The target is an ArsR family transcriptional regulator from Bacteroidota.

Target sequence: MKLINFDQQELEQKSEALKAMAHPVRLAILQYLIENKKLSVTEIHELLNMEQATTSHHLGILKNRGVLASQRDGKNTFYFIRNEQMKKLVETIISAKI

Starting nanobody (VHH), numbered sequentially like the target: QVQLQESGGGLVQAGGSLRLSCAASGNIRDLADFGWYRQAPGKEREFVAGIDYGVTAYADSVKGRFTISRDNAKNTVYLQMNSLKPEDTAVYYCAAQKRGDMDAYWGQGTQVTVSS

Here is the predicted structure of the unmutated complex.
């Protein structure tokens, strides 16, 4: 079966990004990153009131599928939403009334 | 009301392999987001590998050597550990979160010891 007029690889990539966001903890992380532009792992796990190891798990899921990027600055690793298009998508999801 | 049981730990020489299993039982309907974690004596527990909706993540120290997988029919998560090093020695824990829960359910842990 073929998808008419669609790049199948692009649809799979978008689907994987959506799956990465599909968890309440990961949506909470994304909301904090909308409000604060970038945050370290330490800041995020404290805001979530969660163990740093489990927070790192969720950040890894989001990064592996291109929702977040990270940058090392000295001893700290900072996470942020990868680009402006993803940021607009996340903002839409967070603000939607369901 | 959720029980996680790890198995497959043991003593192995450096360069060897082990496969850990984590079986979930009890009220497991909404279980999601499984992970493997480890804790060496005197250290904080650290993330090893995680999986949700087939999306995986790995700690840098194990990437390329360890593989997480899930068998949905058996409600079991696996950690295949290859090319083991003495620094991989730790108690390995399985954890899971339900959709909507911020806290994780934890197993009791299984010892992995890698000797030179």

All structures here are computer models, and the binding effects are predicted from them rather than measured.

## Mutant 1: F34M, D52N, D101G

Problem: Will F34M, D52N and D101G let the binder engage the target more strongly?

Solution: No, far less strongly than the parent (the best design so far), according to the prediction. In the parent, D52 in the CDR2 loop forms a salt bridge with target R26, while F34 and D101 only graze the target. The mutant has no reliable bound position. Losing the bridge is a plausible cause, though the substitutions are not separated here.

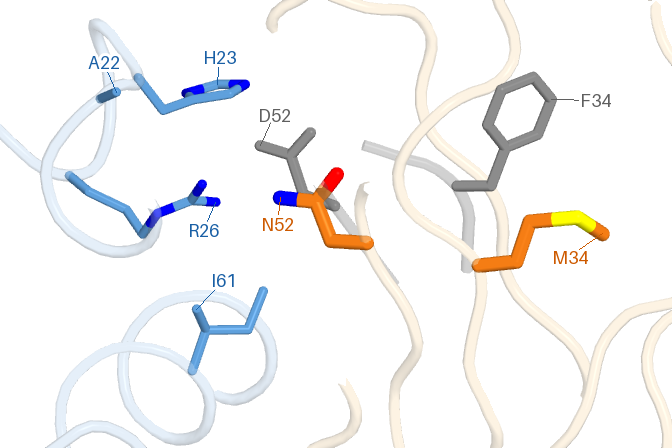
D52N and F34M near target H23, R26 and I61, with old side chains in gray, new ones in orange and target residues in blue. Dashes in these pictures mark polar contacts in a single prediction; the description keeps to bonds found in a majority of the models.

## Mutant 2: D52N

Problem: How does the mutant with D52N alone bind compared with the parent?

Solution: It is predicted to bind much more weakly. Asparagine is nearly the same size as aspartate but is neutral, so it cannot form the salt bridge with target R26. This small change leaves the binder's placement uncertain, suggesting that the charge at position 52 matters.

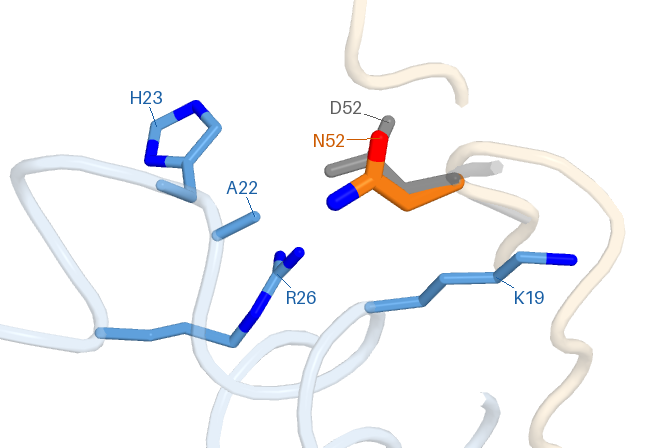
D52N, overlaid on the parent's pose, near target K19, A22, H23 and R26.

## Mutant 3: D33H

Problem: Does D33H hurt binding?

Solution: Yes, it hurts predicted binding badly. The binder's D33, in CDR1, also forms a salt bridge with target R26, rests against target H23, and hydrogen bonds to target H57 and H58. With histidine, no convincing complex emerges. Its bulkier, mostly neutral ring probably cannot replace a compact acid among these side chains.

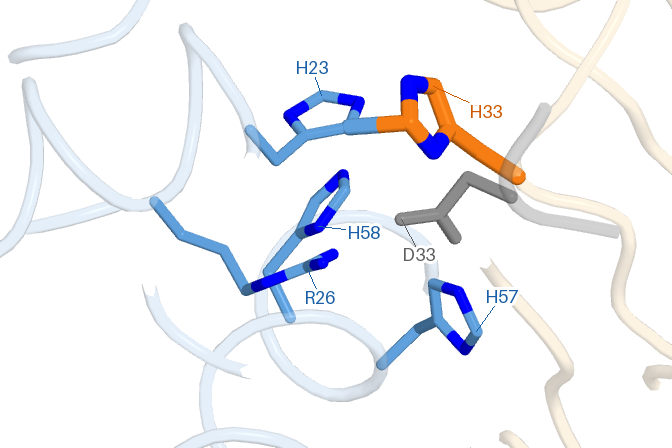
D33H among target H23, R26, H57 and H58.

## Mutant 4: T56Y

Problem: Explain what T56Y does to binding.

Solution: It impairs predicted binding. Threonine and tyrosine at this CDR2 position both make a backbone hydrogen bond to target N64. The large aromatic ring adds no new interaction, and the contacts do not explain the decline.

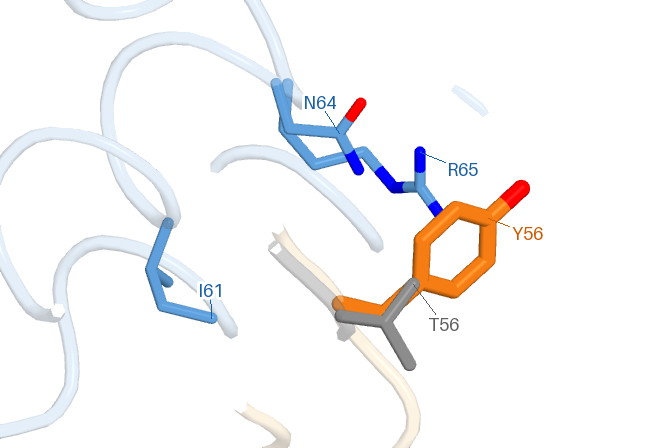
T56Y beside target I61, N64 and R65.

## Mutant 5: R99S

Problem: Does the R99S mutant gain or lose affinity compared with the parent?

Solution: It loses predicted affinity. The binder's R99, in CDR3, lies near the similarly positive target R26, so removing its charge might seem helpful. But it also hydrogen bonds to the backbone of target A22, and the serine mutant cannot be placed with confidence. That bond may be worth more than the repulsion costs.

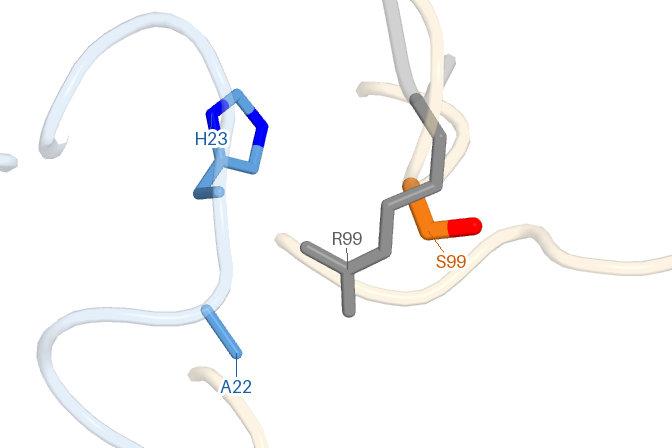
R99S beside target A22 and H23.

## Mutant 6: I51Y, D52Q, D101T

Problem: Describe the change in predicted affinity from I51Y, D52Q and D101T.

Solution: Predicted affinity falls steeply, and the binding mode becomes unclear. The parent's I51 and D101 only brush target H57 and H23, respectively. Glutamine at 52 removes the charge that pairs with target R26, as asparagine does. That could account for the drop, although the other substitutions may contribute.

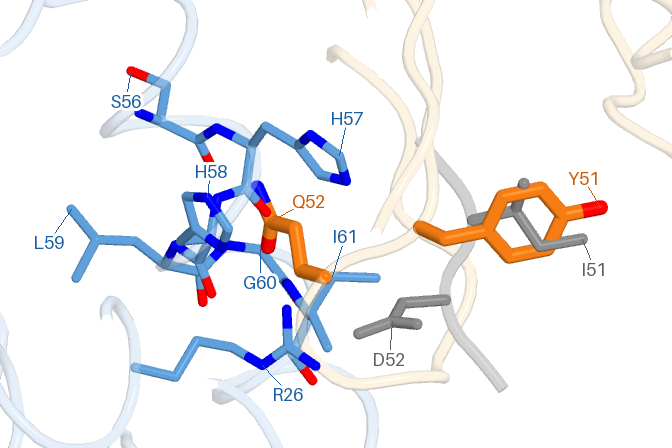
D52Q and I51Y, overlaid on the parent's pose, near target R26, H57 and I61.

## Mutant 7: D33Y

Problem: Will D33Y let the binder engage the target more strongly?

Solution: No, it is expected to engage far less strongly. Tyrosine can hydrogen bond, but it cannot reproduce aspartate's salt bridge with target R26, and the mutant finds no dependable fit. Together with D33H, this suggests that the site beside target H57 and H58 suits a small acid better than a ring.

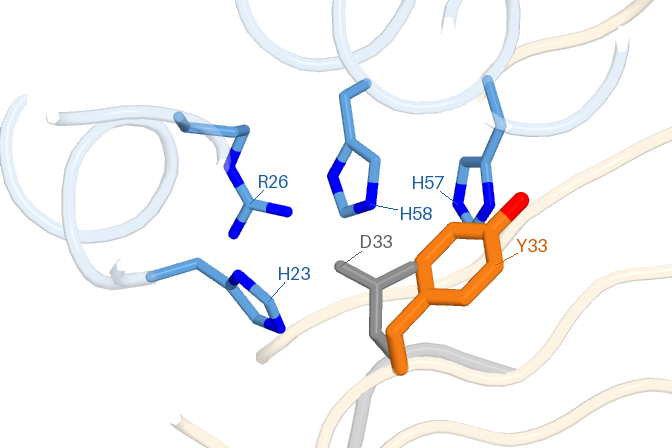
D33Y, overlaid on the parent's pose, among target H23, R26, H57 and H58.

## Mutant 8: G100E

Problem: Describe how the G100E mutant binds compared with the parent.

Solution: It is predicted to bind much as the parent does. G100 in CDR3 only skims target P24, and glutamate makes no lasting contact with the target. An extra acid seems to offer little without a partner, and the parent keeps its glycine.

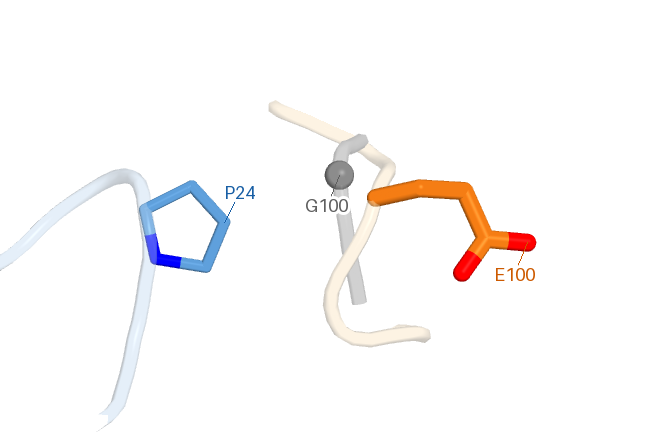
G100E near target P24.

## Mutant 9: Y53N

Problem: Does Y53N hurt binding?

Solution: No, predicted binding is essentially unchanged. The tyrosine in CDR2 lies against target K19 and A22, whereas asparagine hydrogen bonds to the backbone of that lysine. Elsewhere, binder D33 gains a hydrogen bond to target H23, and binder M102 meets target M50. These gains may offset the lost ring. The substitution is not carried forward.

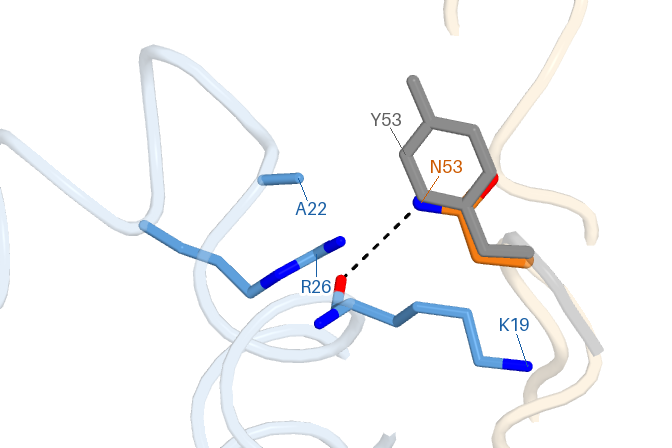
Y53N beside target K19, A22 and R26.

## Mutant 10: G35Y, K98D, G100R

Problem: Does the mutant with G35Y, K98D and G100R gain or lose affinity?

Solution: It loses a great deal of predicted affinity. The parent's G35, K98 and G100 have only glancing contact with target H57, H23 and P24, respectively, yet the mutant has no well-defined bound arrangement. Tyrosine could crowd the space beside target H57, or the altered charges could disturb CDR3. The contacts do not settle the cause.

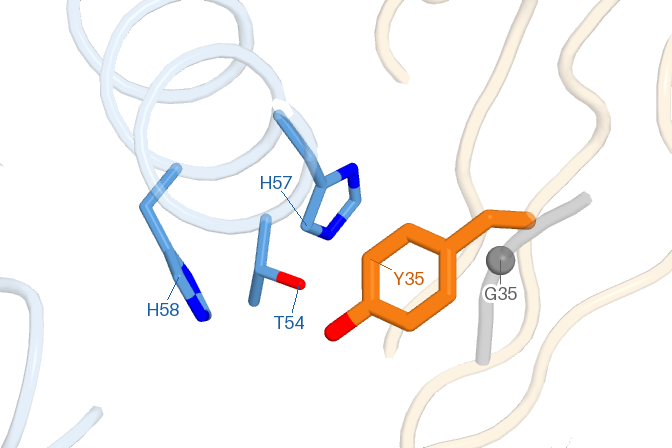
G35Y near target T54, H57 and H58.

## Mutant 11: F34L, Y53W, V55E

Problem: Explain what F34L, Y53W and V55E do to binding.

Solution: They severely impair predicted binding. The parent's V55 sits against target I61 and R65. Glutamate might complement the arginine, but it would also put a charge beside the nonpolar isoleucine. Meanwhile, Y53W enlarges the ring next to target K19 and A22, and F34L alters a residue with little target contact. With no trustworthy model of this complex, none can be singled out.

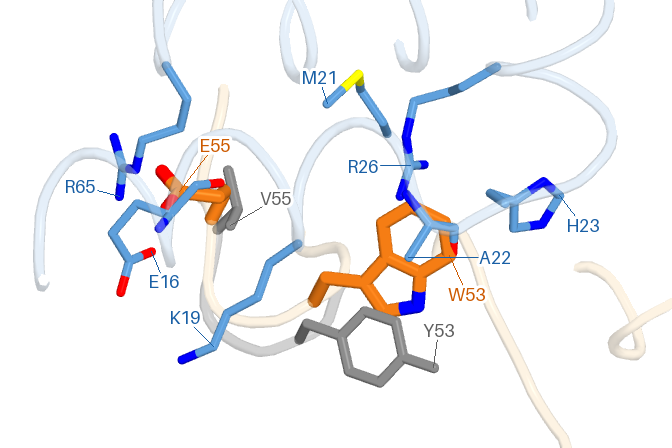
V55E and Y53W, overlaid on the parent's pose, near target E16, K19, A22 and R65.

## Mutant 12: D52E, G54K, A57Q

Problem: How does predicted affinity change with D52E, G54K and A57Q?

Solution: Predicted affinity drops sharply, and the binder no longer docks convincingly. D52E keeps the charge facing target R26 but lengthens the side chain. G54K adds a positive charge near target R65, and A57Q enlarges a small residue nestled against target G60 and I61. Any of these could spoil the fit of CDR2.

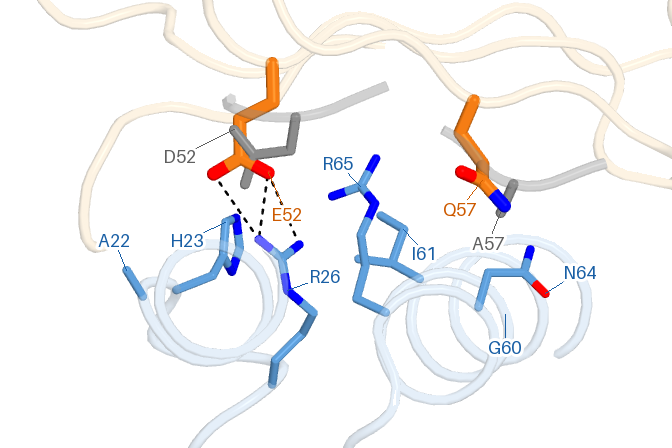
A57Q and D52E near target R26, G60, I61 and N64.

## Mutant 13: D52E, V55Y, M102Q

Problem: Will D52E, V55Y and M102Q let the binder engage the target more strongly?

Solution: No, far less strongly in the prediction, with the bound geometry left in doubt. V55Y brings a large ring to the patch at target I61 and R65, while M102Q puts a polar group where methionine meets target V25. Glutamate at 52 again accompanies a large loss, hinting that reach toward target R26 matters as well as charge, but neither mutant isolates it.

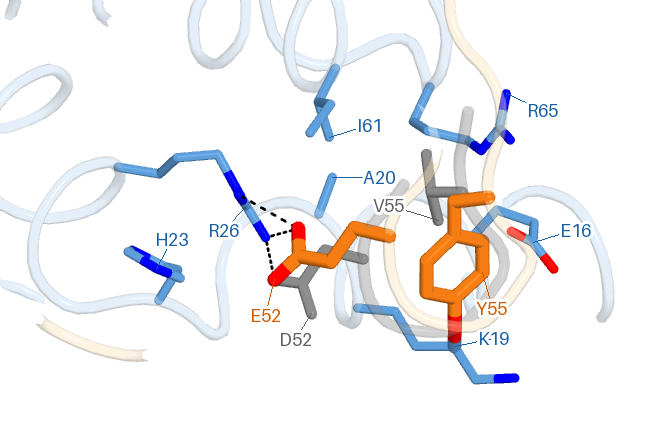
V55Y and D52E near target K19, R26, I61 and R65.

## Mutant 14: G50N

Problem: Describe how the G50N mutant binds compared with the parent.

Solution: Its predicted binding is far weaker. G50 in CDR2 makes only faint contact with target H57 and I61, yet asparagine leaves the binder without a clear seat. Glycine may be useful here because it takes up so little room, letting the target helix lie close.

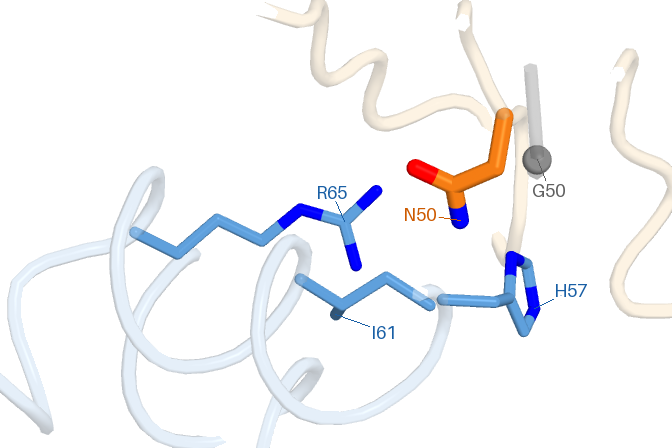
G50N near target H57, I61 and R65.

## Mutant 15: V55I, T56V, K98G

Problem: Do V55I, T56V and K98G hurt binding?

Solution: No, they help predicted binding greatly, and this mutant becomes the parent. Isoleucine at 55 keeps valine's contacts with target I61 and R65 and also reaches target K19, A20 and N64. Its extra carbon appears to fill the space between these helical segments, where even lysine and arginine offer nonpolar stems.

Binder V56 retains the backbone hydrogen bond to target N64. In CDR3, G98 makes a backbone hydrogen bond to target H23, which lysine scarcely reaches, perhaps because glycine lets the loop bend closer. Binder Q97 now leans on that histidine, while binder D33 no longer does. Both the wider packing and the new bond could help, so the credit belongs to the substitutions together.

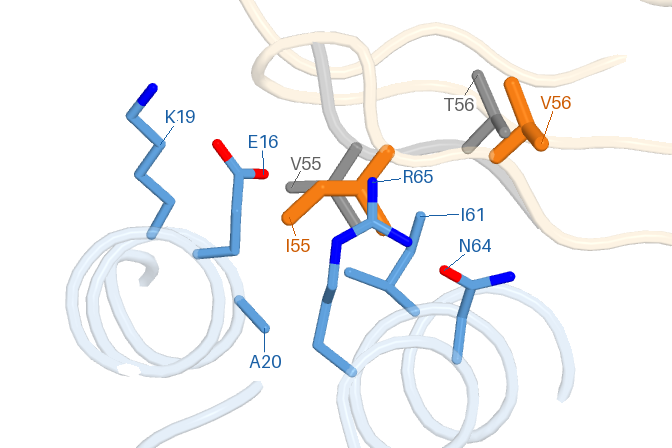
V55I and T56V near target K19, A20, I61, N64 and R65.

## Mutant 16: D52G

Problem: Explain what D52G does to the new parent's binding.

Solution: It greatly impairs predicted binding. Glycine removes the side chain that both rests on target R26 and pairs with its charge, and the modelled complex becomes unreliable. The newly gained contacts apparently cannot make up for it.

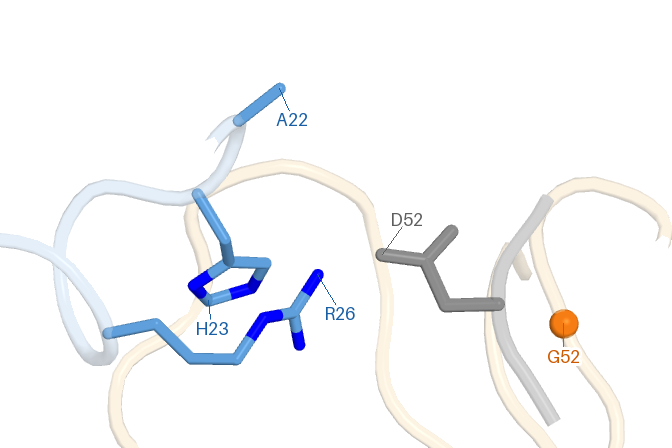
D52G beside target A22, H23 and R26.

## Mutant 17: D52R, Y53F, R99P

Problem: Does the mutant with D52R, Y53F and R99P gain or lose affinity?

Solution: It suffers a large loss of predicted affinity and has no settled orientation. D52R puts a positive charge opposite target R26, probably turning attraction into repulsion. R99P removes the side chain that bonds to the backbone of target A22 and constrains CDR3, while Y53F keeps the ring by target K19 but drops its hydroxyl. Their separate effects are unknown.

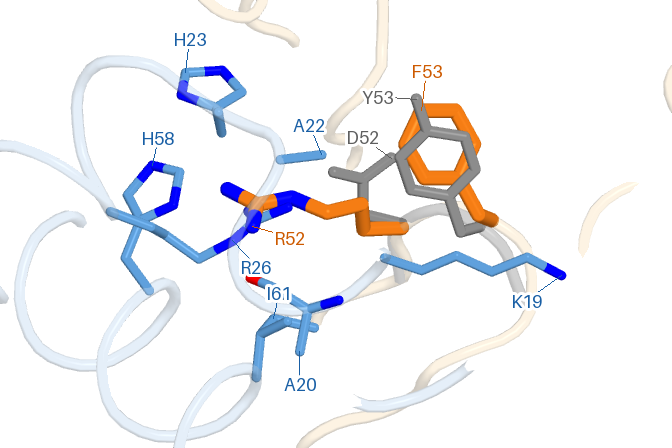
D52R and Y53F, overlaid on the parent's pose, near target K19, A22, H23 and R26.

## Mutant 18: D52N, I55L, G98K

Problem: Describe the change in predicted affinity from D52N, I55L and G98K.

Solution: Predicted affinity falls a long way, and the mutant's contacts cannot be reliably assigned. D52N, already damaging alone in the earlier parent, again removes the charge facing target R26. I55L shifts the side chain's branching beside target I61, and G98K replaces the glycine that bonds to target H23, so either may add to the loss.

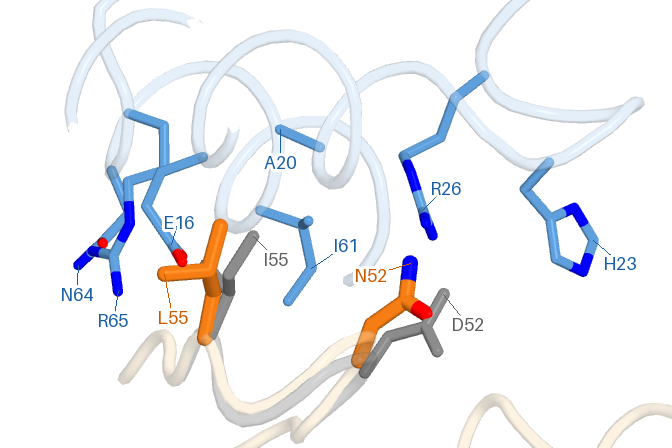
I55L and D52N, overlaid on the parent's pose, near target A20, R26, I61 and R65.

## Mutant 19: G54A

Problem: Will G54A let the binder engage the target more strongly?

Solution: Yes, it is predicted to engage more strongly, and the substitution is kept. Glycine and alanine at this CDR2 position both merely graze target R65, so the contacts do not explain the gain. Alanine is less flexible and might steady the loop that carries binder D52 and I55.

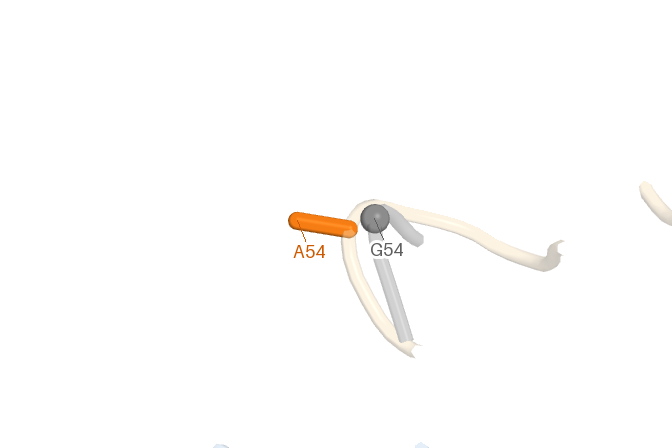
G54A, with no target residue close enough to be drawn.

## What this target wants from a binder

The best design overall is mutant 19, which carries G54A, V55I, T56V and K98G. It is predicted to bind far better than the starting nanobody, with moderate confidence in its modelled interface.

Final sequence: QVQLQESGGGLVQAGGSLRLSCAASGNIRDLADFGWYRQAPGKEREFVAGIDYAIVAYADSVKGRFTISRDNAKNTVYLQMNSLKPEDTAVYYCAAQGRGDMDAYWGQGTQVTVSS

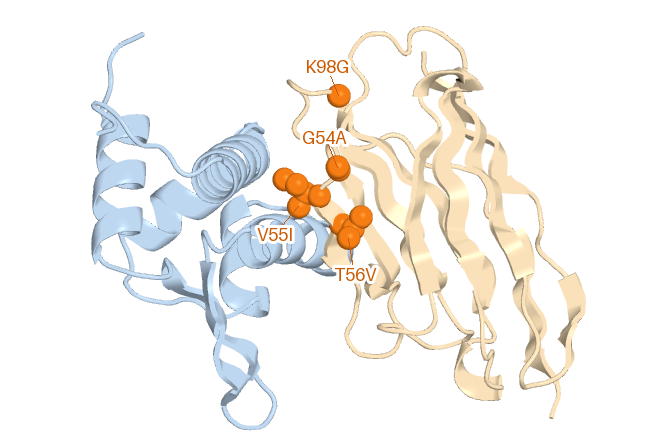
The final complex, with the target in pale blue, the binder in pale orange and side chains that differ from the start as orange spheres.

The predictions favor aspartates at binder positions 33 and 52, both paired with target R26. They also favor the combination of isoleucine at 55, against target K19, A20, I61, N64 and R65, with valine at 56 and glycine at 98, whose backbones bond to target N64 and H23. Small residues suit the nearby CDR2 positions, with glycine at 50 and alanine at 54. Arginine at 99, bonded to the backbone of target A22, is preferred to serine, while position 53 tolerates asparagine and position 100 tolerates glutamate.

Other contacts support the final model, though no mutant tests them individually. Binder A57 fits against target G60 and I61, binder Q97 bonds to target H58, and binder M102 covers target P24 and V25. The framework aromatics Y37, F47 and W106 line the target helix from A53 to H57, and framework R45 and D60 form salt bridges with target E51 and R72, respectively.

The predictions argue against neutralizing either key aspartate, putting rings at 33 or tyrosine at 56, and crowding position 50. Where the binder already lies close to this target, they favor modest changes in size that leave the charge pairs intact.